The starting design was an antibody Fv modelled against an RNA-binding S4 domain-containing protein from Actinomycetes. Its heavy chain lay across a target helix and an adjoining hydrophobic patch, while its light chain met a nearby loop.

Target sequence: MAHPGTEPVDVPIRDTAIRLGQFLKLSGLIDSGADAKAVIANGLVTVNGEVENRRGRQLQPADVVMFAGRGARVAAG

Starting design: VH: EVQLEESGPELVKPGASVKISCKASGYDFPDEGMNWLRQKPGQGLEWIGWVFPKYDFYNEKFKDKATLTADTSSSIVYMHLSSLTSDDNAVYFCTRNEEEPAFAYWGEGTLLTVSS VL: DILMTQTPLSLPVSLGDQASISCRSSQSLLSSNGKAYREWYLQKPGQSPTLLIYKLSNRLSGVPDRFSGSGSGTDFTLKISRVEAEDLGVYYCFQIDVNLRTFGAGTKLEVK

Co-folded model of the target and the binder:
């Protein structure tokens, strides 16, 4: 369940797309890329409101990633 | 071989707290973390939450009841349950996934009895 | 919030019978990319649950092929083509949706 008042933070990317595991670290939703496997594998990460268990899921601008009540939106660089 | 060894049964009074442990072996702990579930007598299963050394994730129903922690140096996960009542009577399981968000490995369960 | 309805709650069978157990969620849980985080567990008396089926229809290694999972939309089903004594116990369906992990109430598979 998301925390009250939590809005996804816009996070610019350099390319036209980014992989989910990379974005979790870039956005600060996780501290280390090594932790991406654990949070994704346990079904704790959503993309656009749907659980995603693939670290390599390609994300595009406007995609919203949520973990533990915090969110980040992919933004064009 | 993955093994999850839970602490023994607990008998406590209402209002007390308890700390249940789950010792992991047979893999490079913490790998993908640990989940906790409960099963009340004669009832089904409820997911309590998940813990990893720097992260936790709780079922909202349990966020004021349970606190999950992980000790990497000992390979033990702990669940602290507070303000116990008879509604907390249950068997508590630790469990972990493998590659999918599915509970592939289970502890034997810890029976908690809150008696008045 | 999502409600899981598991039917039947009790399923008496003769050994060798086919058995079918169903779960229905109050909302469709299929993602736009086709993922279906729906699972089946068996709990034998005095034991911890064990995983049988994950991702709707994938059997865990070591689970006999007489077990099969299927489903669409809000419904998913576990079938046992020929019940053996080792299959007796309580079956639970399970699903993951966003922040919720929900089990069905259980189906007791027992000899009539």
């Amino acid at each position: 369940m998301a925390h009250p008042g939590t809005e996804p933070v816009d996070v610019p990317i350099r390319d036209t797309a980014i992989r989910l595991g990379q974005f979790l670290k870039l956005s600060g939703l996780i501290d280390s890329g090594a932790d991406a496997k654990a949070v994704i594998a346990n079904g704790l990460v959503t993309v656009n409101g749907e659980v995603e268990n693939r670290r390599g899921r390609q994300l595009q601008p406007a995609d919203v990633v949520m973990f533990a009540g915090r969110g980040a939106r992919v933004a064009a660089g | 071989e993955v093994q999850l060894e839970e602490s023994g049964p607990e008998l406590v009074k209402p209002g007390a707290s308890v700390k249940i442990s789950c010792k992991a072996s047979g893999y490079d702990f913490p790998d993908e973390g640990m989940n906790w579930l409960r099963q009340k007598p004669g009832q089904g299963l409820e997911w309590i939450g998940w813990v990893f050394p720097k992260y936790d994730f709780y079922n909202e129903k349990f966020k004021d009841k349970a606190t999950l922690t992980a000790d990497t140096s000992s390979s033990i996960v702990y669940m602290h349950l507070s303000s116990l009542t008879s509604d907390d009577n249950a068997v508590y399981f630790c469990t972990r996934n493998e590659e999918e968000p599915a509970f592939a490995y289970w502890g034997e369960g810890t029976l908690l009895t809150v008696s008045s | 919030d999502i409600l899981m309805t598991q039917t039947p709650l009790s399923l008496p069978v003769s050994l060798g019978d086919q058995a079918s157990i169903s779960c229905r969620s109050s909302q469709s849980l299929l993602s736009s990319n086709g993922k279906a985080y729906r699972e089946w567990y068996l709990q034998k008396p005095g034991q911890s649950p064990t995983l049988l089926i994950y991702k709707l229809s994938n059997r865990l290694s070591g689970v006999p092929d007489r077990f099969s999972g299927s489903g669409s939309g809000t419904d998913f089903t576990l079938k046992i083509s020929r019940v053996e004594a080792e299959d007796l116990g309580v079956y639970y369906c399970f699903q993951i949706d966003v922040n919720l992990r929900t089990f069905g109430a259980g189906t007791k598979l027992e000899v009539k």

Residues are numbered sequentially along each chain, not by an antibody scheme. Heavy-chain Trp50, Phe52, Tyr55 and Phe57 together covered target Ile30, Ala38, Val39, Leu44 and Phe67. Hydrogen bonds converged on target Asn42, and light-chain CDR1 ran along target Glu50 to Asn53. All structures here were computed, and every effect on binding reflects a prediction model's assessment of the interface, not a measurement.

The first mutant changed heavy-chain proline 101 to lysine. The proline had rested against target Asn42 and Gly43. Predicted affinity was about the same, so the starting design remained the baseline. The lysine found no stable partner, and new light-chain hydrogen bonds may have offset a lost salt bridge to target Lys37.

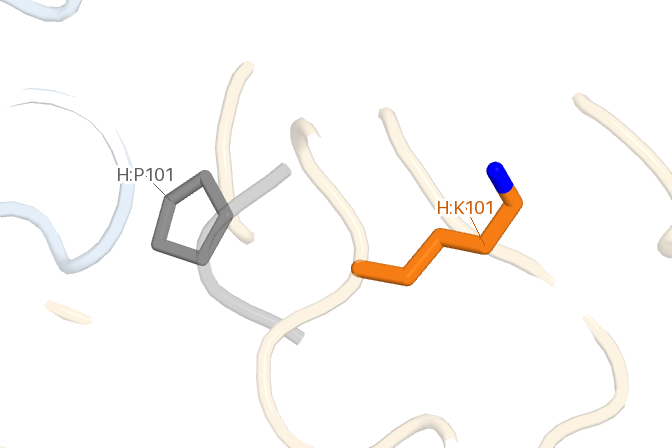
Heavy-chain proline 101 to lysine, with no target residue near enough to draw; close-ups show old side chains in gray, new ones in orange and target residues in blue. Here and below, any dashes link polar atoms that lie close in one sampled model; the text follows the consensus of the predictions, so the two can differ.

Next came light-chain isoleucine 96 to phenylalanine, at a position that grazed target Gly43 and Val51. Predicted affinity hardly moved, and the edit was dropped. The ring only brushed Gly43, so its extra bulk apparently added no useful packing.

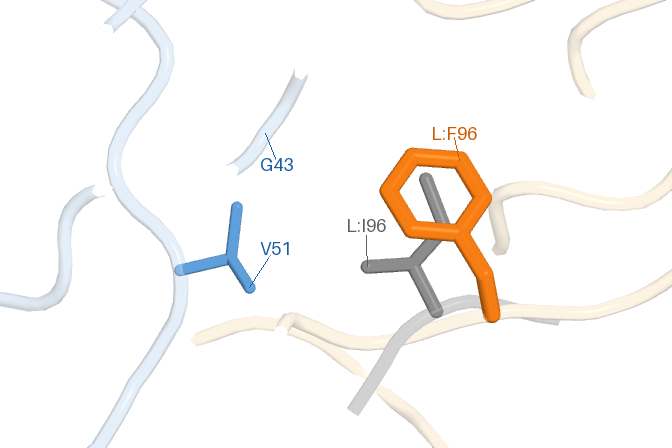
Light-chain isoleucine 96 to phenylalanine, with target Gly43 and Val51.

A double mutant changed heavy-chain phenylalanine 52 to glutamate and phenylalanine 57 to leucine. Phe52 had touched target Asp35 and Ala38, while Phe57 covered Leu44, Phe67 and Ala68. Predicted affinity was far lower, and neither edit was kept. The antibody could no longer be placed reliably. A carboxylate beside Asp35 and a smaller side chain over the hydrophobic patch were both plausible causes.

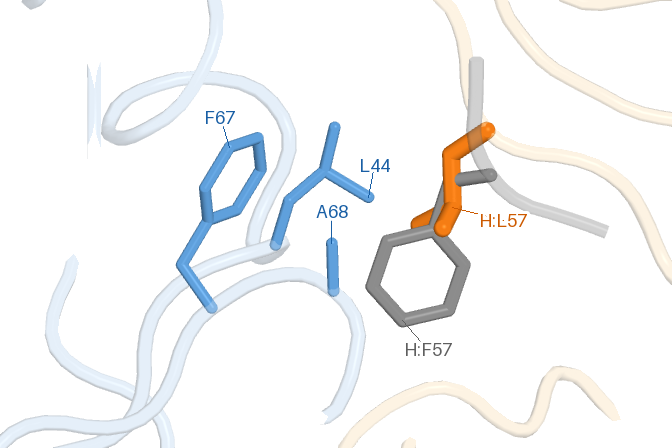
Heavy-chain phenylalanine 57 to leucine, with target Leu44, Phe67 and Ala68.

Another heavy-chain pair changed tryptophan 50 to tyrosine and asparagine 97 to tyrosine. Both old residues had hydrogen-bonded to target Asn42; Trp50 also covered Ala38, Val39 and Leu44, and Asn97 bonded to the Ala41 backbone. Expected affinity was essentially unchanged, and the baseline stood. Tyr50 lay against Asn42 and Leu44, while Tyr97 met Ala41 and bonded to Asn42 through its backbone. The tyrosines seemed to preserve enough of the original fit.

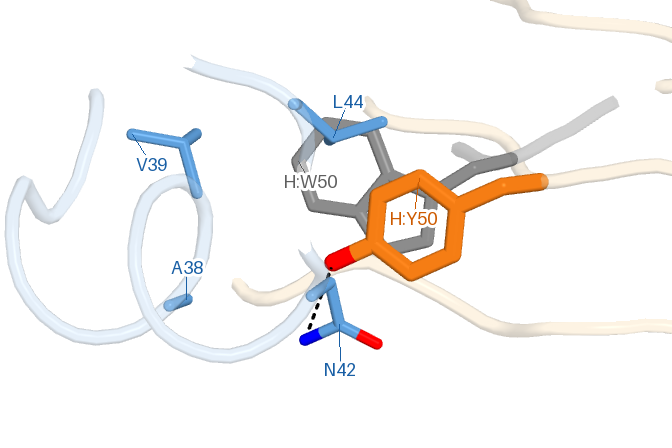
Heavy-chain tryptophan 50 to tyrosine, with target Ala38, Val39, Asn42 and Leu44.

Changing heavy-chain lysine 54 to leucine replaced a residue in only glancing contact with target Asp31. The edit was expected to reduce affinity sharply and was discarded. No dependable binding arrangement emerged. So faint a contact did not explain the drop, although positive charge near target Asp31 and Asp35 may have mattered.

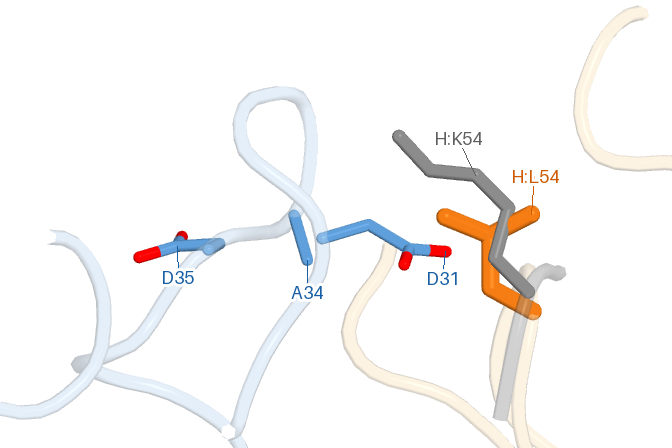
Heavy-chain lysine 54 to leucine, with target Asp31, Ala34 and Asp35.

Heavy-chain proline 101 to glycine was then paired with light-chain serine 31 to threonine. The proline had touched target Asn42 and Gly43, the serine Glu50. Predicted affinity was higher, and both edits entered the baseline. The new residues made little contact, but light-chain Leu30 gained a hydrogen bond to the backbone of target Val51, as did light-chain Tyr37 with target Ile40 and Ala41. The loops may have settled more comfortably, though neither edit could be credited alone.

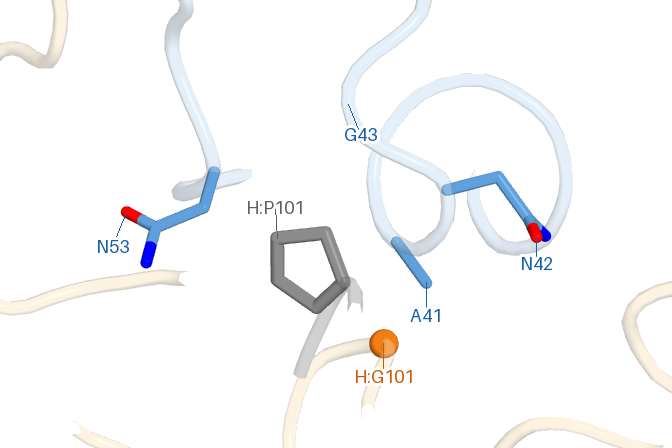
Heavy-chain proline 101 to glycine, with target Ala41, Asn42, Gly43 and Asn53.

The next mutant combined heavy-chain glycine 33 to alanine with light-chain aspartate 97 to tyrosine. The glycine had no consistent contact, and the aspartate skimmed target Val51. The pair was expected to enhance affinity and was carried forward. Ala33 touched target Leu44 and bonded to Asn42 through its backbone, while Tyr97 lay against Gly49. The whole antibody also shifted, bringing heavy-chain Trp50 onto target Phe67 and Ala68 and giving up contacts with Lys37. Better coverage of the hydrophobic patch was a likely benefit of the combination.

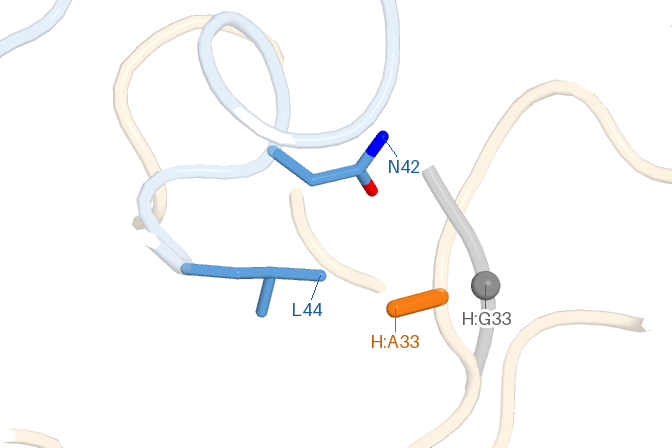
Heavy-chain glycine 33 to alanine, with the old binder overlaid on the new pose beside target Asn42 and Leu44.

On this baseline, heavy-chain tyrosine 55 to lysine was tried with heavy-chain glutamate 100 to arginine. Tyr55 had nestled among target Ile30, Val39 and Phe67, hydrogen-bonding to Asp35 and the Asp31 backbone. Glu100 had shared a backbone hydrogen bond with target Ala41. Predicted affinity fell steeply, and the pair was rejected. Lys55 still touched Phe67 but sat near the positive charge of target Arg70, and Arg100 had no lasting contact. Lost packing and charge repulsion probably contributed.

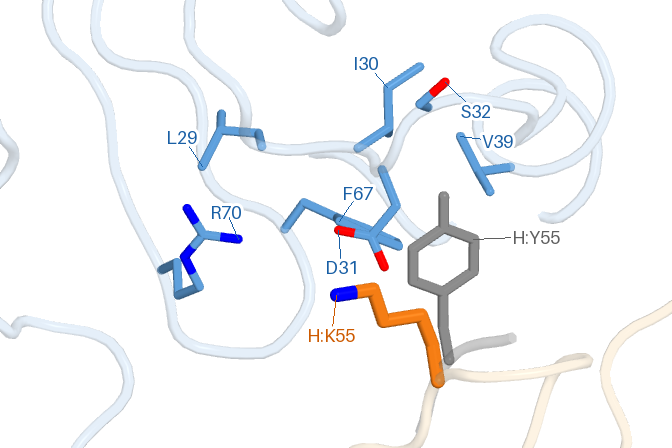
Heavy-chain tyrosine 55 to lysine, with target residues including Ile30, Val39, Phe67 and Arg70.

A single edit, heavy-chain tryptophan 50 to aspartate, replaced the ring now covering target Leu44, Phe67 and Ala68. Predicted affinity was much lower, so tryptophan stayed. The model found no convincing placement for this mutant. A small charged group was presumably a poor substitute on a nonpolar surface, where it would shed water without gaining a partner.

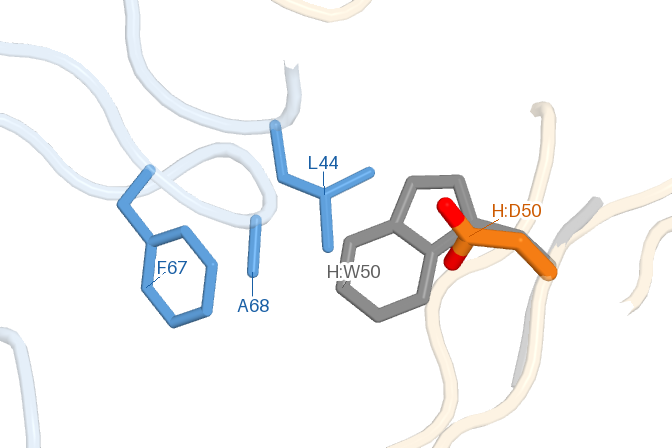
Heavy-chain tryptophan 50 to aspartate, overlaid on the earlier pose with target Leu44, Phe67 and Ala68.

Light-chain tyrosine 97 to phenylalanine removed the hydroxyl from the ring resting on target Gly49. Expected affinity stayed level, and the baseline kept its tyrosine. Phenylalanine made the same contact, suggesting that the hydroxyl contributed little.

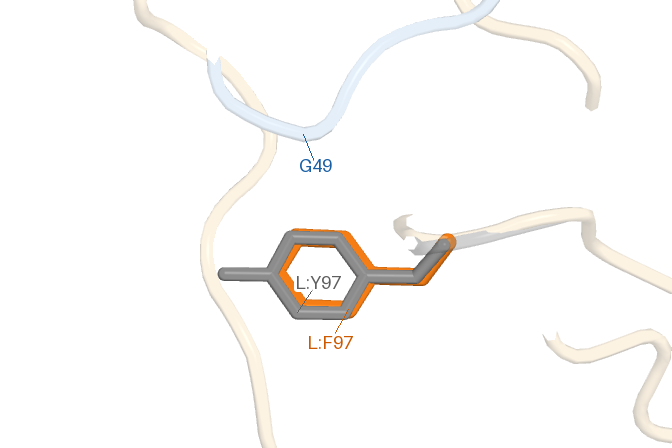
Light-chain tyrosine 97 to phenylalanine, with target Gly49.

Heavy-chain glutamate 32 to histidine altered a residue that only just reached target Asn42. Predicted affinity rose, and this mutant became the baseline. Histidine's contact was equally light. Heavy-chain Phe52 gained packing against Asn42, while heavy-chain Ala33 and light-chain Tyr97 lost theirs against target Leu44 and Gly49, respectively. These exchanges offered no clear explanation for the gain.

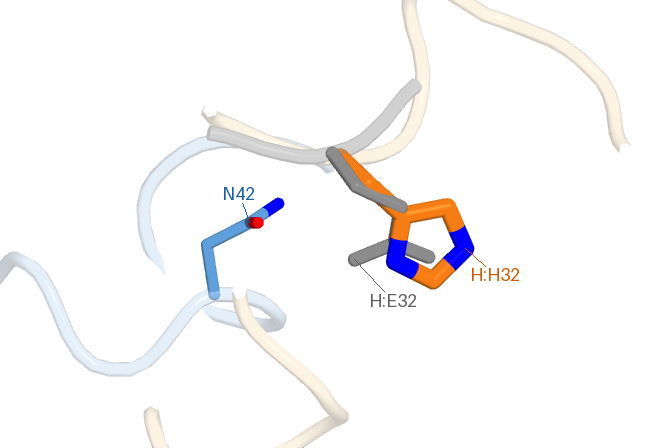
Heavy-chain glutamate 32 to histidine, with target Asn42.

Light-chain asparagine 33 to serine changed a position with no regular partner on the target. It made no appreciable difference to predicted affinity and was not retained. Serine likewise stayed out of contact, which probably explained the result, though light-chain Val98 picked up a contact with target Gly49.

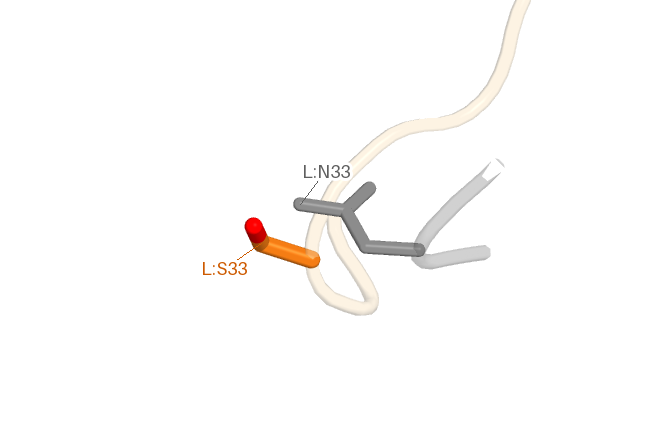
Light-chain asparagine 33 to serine, with no target residue near enough to draw.

Heavy-chain glutamate 100 to glycine came next. The glutamate had touched and hydrogen-bonded to target Asn53, besides its backbone bond to Ala41. This edit was expected to enhance affinity and joined the baseline. Glycine kept the backbone bond, and heavy-chain Glu99 took over bonding to Asn53. Light-chain Arg38 formed a salt bridge with target Glu50, and light-chain Tyr97 returned to target Gly49. Removing the side chain may have given its neighbours room to arrange themselves better.

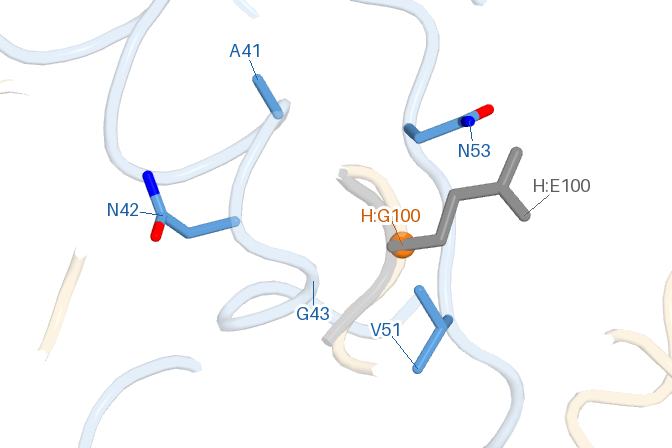
Heavy-chain glutamate 100 to glycine, with target Ala41, Asn42, Gly43, Val51 and Asn53.

Heavy-chain aspartate 31 to arginine was combined with light-chain tyrosine 37 to aspartate. The old aspartate's backbone had bonded to target Asn42, while the tyrosine touched Val51 and bonded to Asn53. Predicted affinity was similar, leaving the baseline in place. Arg31 preserved the backbone bond, and Asp37 still touched Val51. New hydrogen bonds from light-chain Asn99 to the backbone of target Met66 and Phe67 may have balanced losses at target Asn53 and Glu50.

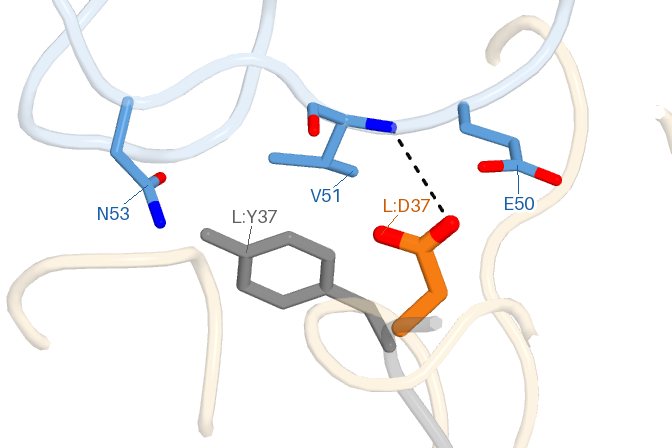
Light-chain tyrosine 37 to aspartate, with target Glu50, Val51 and Asn53.

Another mutant changed heavy-chain phenylalanine 52 to glycine and tyrosine 55 to aspartate. Phe52 had covered target Ala38 and Val39, and Tyr55 had engaged Ile30, Asp31, Asp35, Val39 and Phe67. The pair was expected to reduce affinity greatly and was set aside. The antibody shifted, Gly52 lost touch with the target, and Asp55 retained only Phe67. The salt bridge from heavy-chain Lys54 to target Asp35 also disappeared. Removing both rings probably stripped away too much packing against the helix.

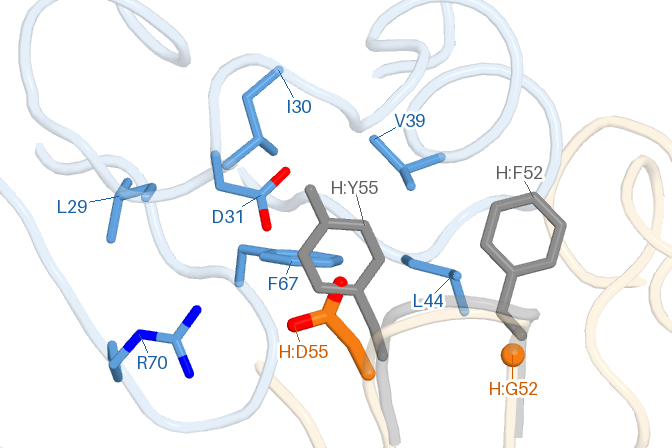
Heavy-chain tyrosine 55 to aspartate and phenylalanine 52 to glycine, with target residues including Ile30, Val39, Leu44 and Phe67.

Heavy-chain phenylalanine 52 to isoleucine was tried alongside light-chain isoleucine 96 to leucine. The former position sat on target Ala38 and Val39, the latter on Val51. Predicted affinity held roughly steady, and neither edit was adopted. Ile52 kept the Ala38 contact, and Leu96 stayed on Val51. In this pairing at least, a sizeable nonpolar side chain seemed sufficient at heavy-chain position 52, even without a ring.

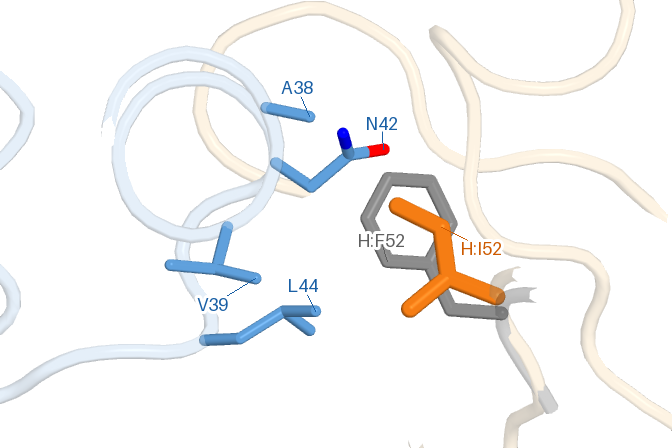
Heavy-chain phenylalanine 52 to isoleucine, with target Ala38, Val39, Asn42 and Leu44.

Heavy-chain tryptophan 50 to threonine came with light-chain leucine 30 to asparagine. The tryptophan had spanned target Leu44, Phe67 and Ala68, whereas the leucine had no persistent contact. Predicted affinity was lower, so the baseline held. Thr50 scarcely reached Leu44, Asn30 stayed unengaged, and light-chain CDR3 lost hydrogen bonds to target Thr46 and Leu44. Losing the broad aromatic surface was the likelier cause, consistent with the aspartate mutant at this position.

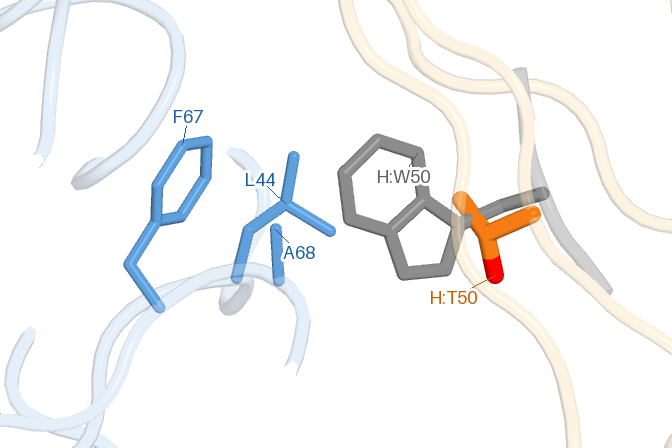
Heavy-chain tryptophan 50 to threonine, with target Leu44, Phe67 and Ala68.

Heavy-chain tyrosine 55 to glutamate, on its own, replaced the residue that lay against target Ile30, Val39 and Phe67 and bonded to Asp31 and Asp35. The edit was expected to reduce affinity and was not kept. Glutamate touched Phe67 and formed a salt bridge with target Arg70, but lost tyrosine's other contacts, and heavy-chain Lys54 lost its bridge to Asp35. The new charge pair apparently could not replace a ring that both packed and hydrogen-bonded.

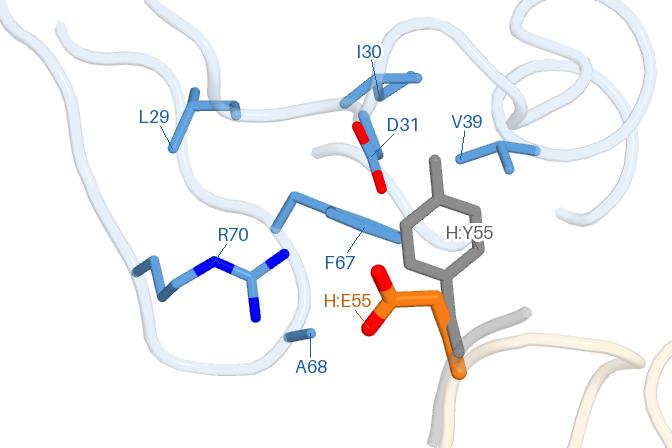
Heavy-chain tyrosine 55 to glutamate, with target residues including Ile30, Val39, Phe67 and Arg70.

The best design overall was the baseline established by heavy-chain glutamate 100 to glycine. It also carried heavy-chain glutamate 32 to histidine, glycine 33 to alanine and proline 101 to glycine, plus light-chain serine 31 to threonine and aspartate 97 to tyrosine. Its predicted affinity was far higher than the starting design's, and its interface was modelled with confidence.

Final design: VH: EVQLEESGPELVKPGASVKISCKASGYDFPDHAMNWLRQKPGQGLEWIGWVFPKYDFYNEKFKDKATLTADTSSSIVYMHLSSLTSDDNAVYFCTRNEEGGAFAYWGEGTLLTVSS VL: DILMTQTPLSLPVSLGDQASISCRSSQSLLTSNGKAYREWYLQKPGQSPTLLIYKLSNRLSGVPDRFSGSGSGTDFTLKISRVEAEDLGVYYCFQIYVNLRTFGAGTKLEVK

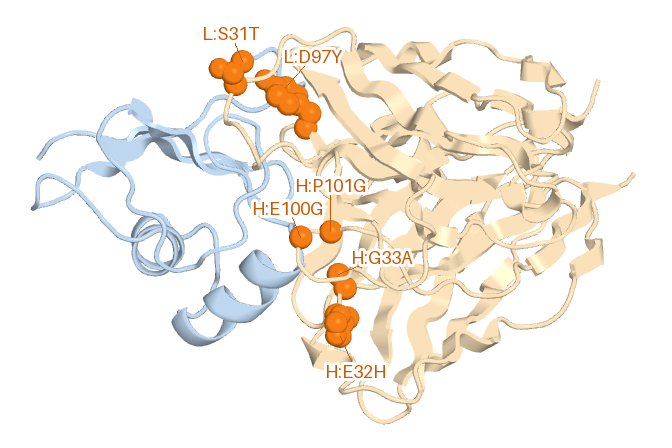
The final complex, with the target in pale blue, the binder in pale orange and side chains that differ from the start as orange spheres.

Against this target, the predictions favored a hydrophobic heavy-chain CDR2 over target Ile30, Ala38, Val39, Leu44, Phe67 and Ala68. That meant a large aromatic at heavy-chain position 50, a bulky nonpolar residue at 52 and tyrosine at 55. They also favored keeping heavy-chain Lys54 near target Asp35, and probably heavy-chain Phe57, although it was never changed alone.

Around that core, the predictions favored small residues at heavy-chain positions 33, 100 and 101, where the binder approached target Ala41 and Asn42 largely through backbone hydrogen bonds. Of those three, only Gly100 was tested by itself. Histidine was preferred to glutamate at heavy-chain position 32, for unclear reasons. The light chain supplied nonpolar contacts to target Gly49 and Val51, an arginine for Glu50 and hydrogen bonds from CDR3, and it tolerated several substitutions. The changes to avoid, by these predictions, were all in heavy-chain CDR2: charged residues at 50 or 55, small or acidic replacements for its rings, and loss of the lysine at 54.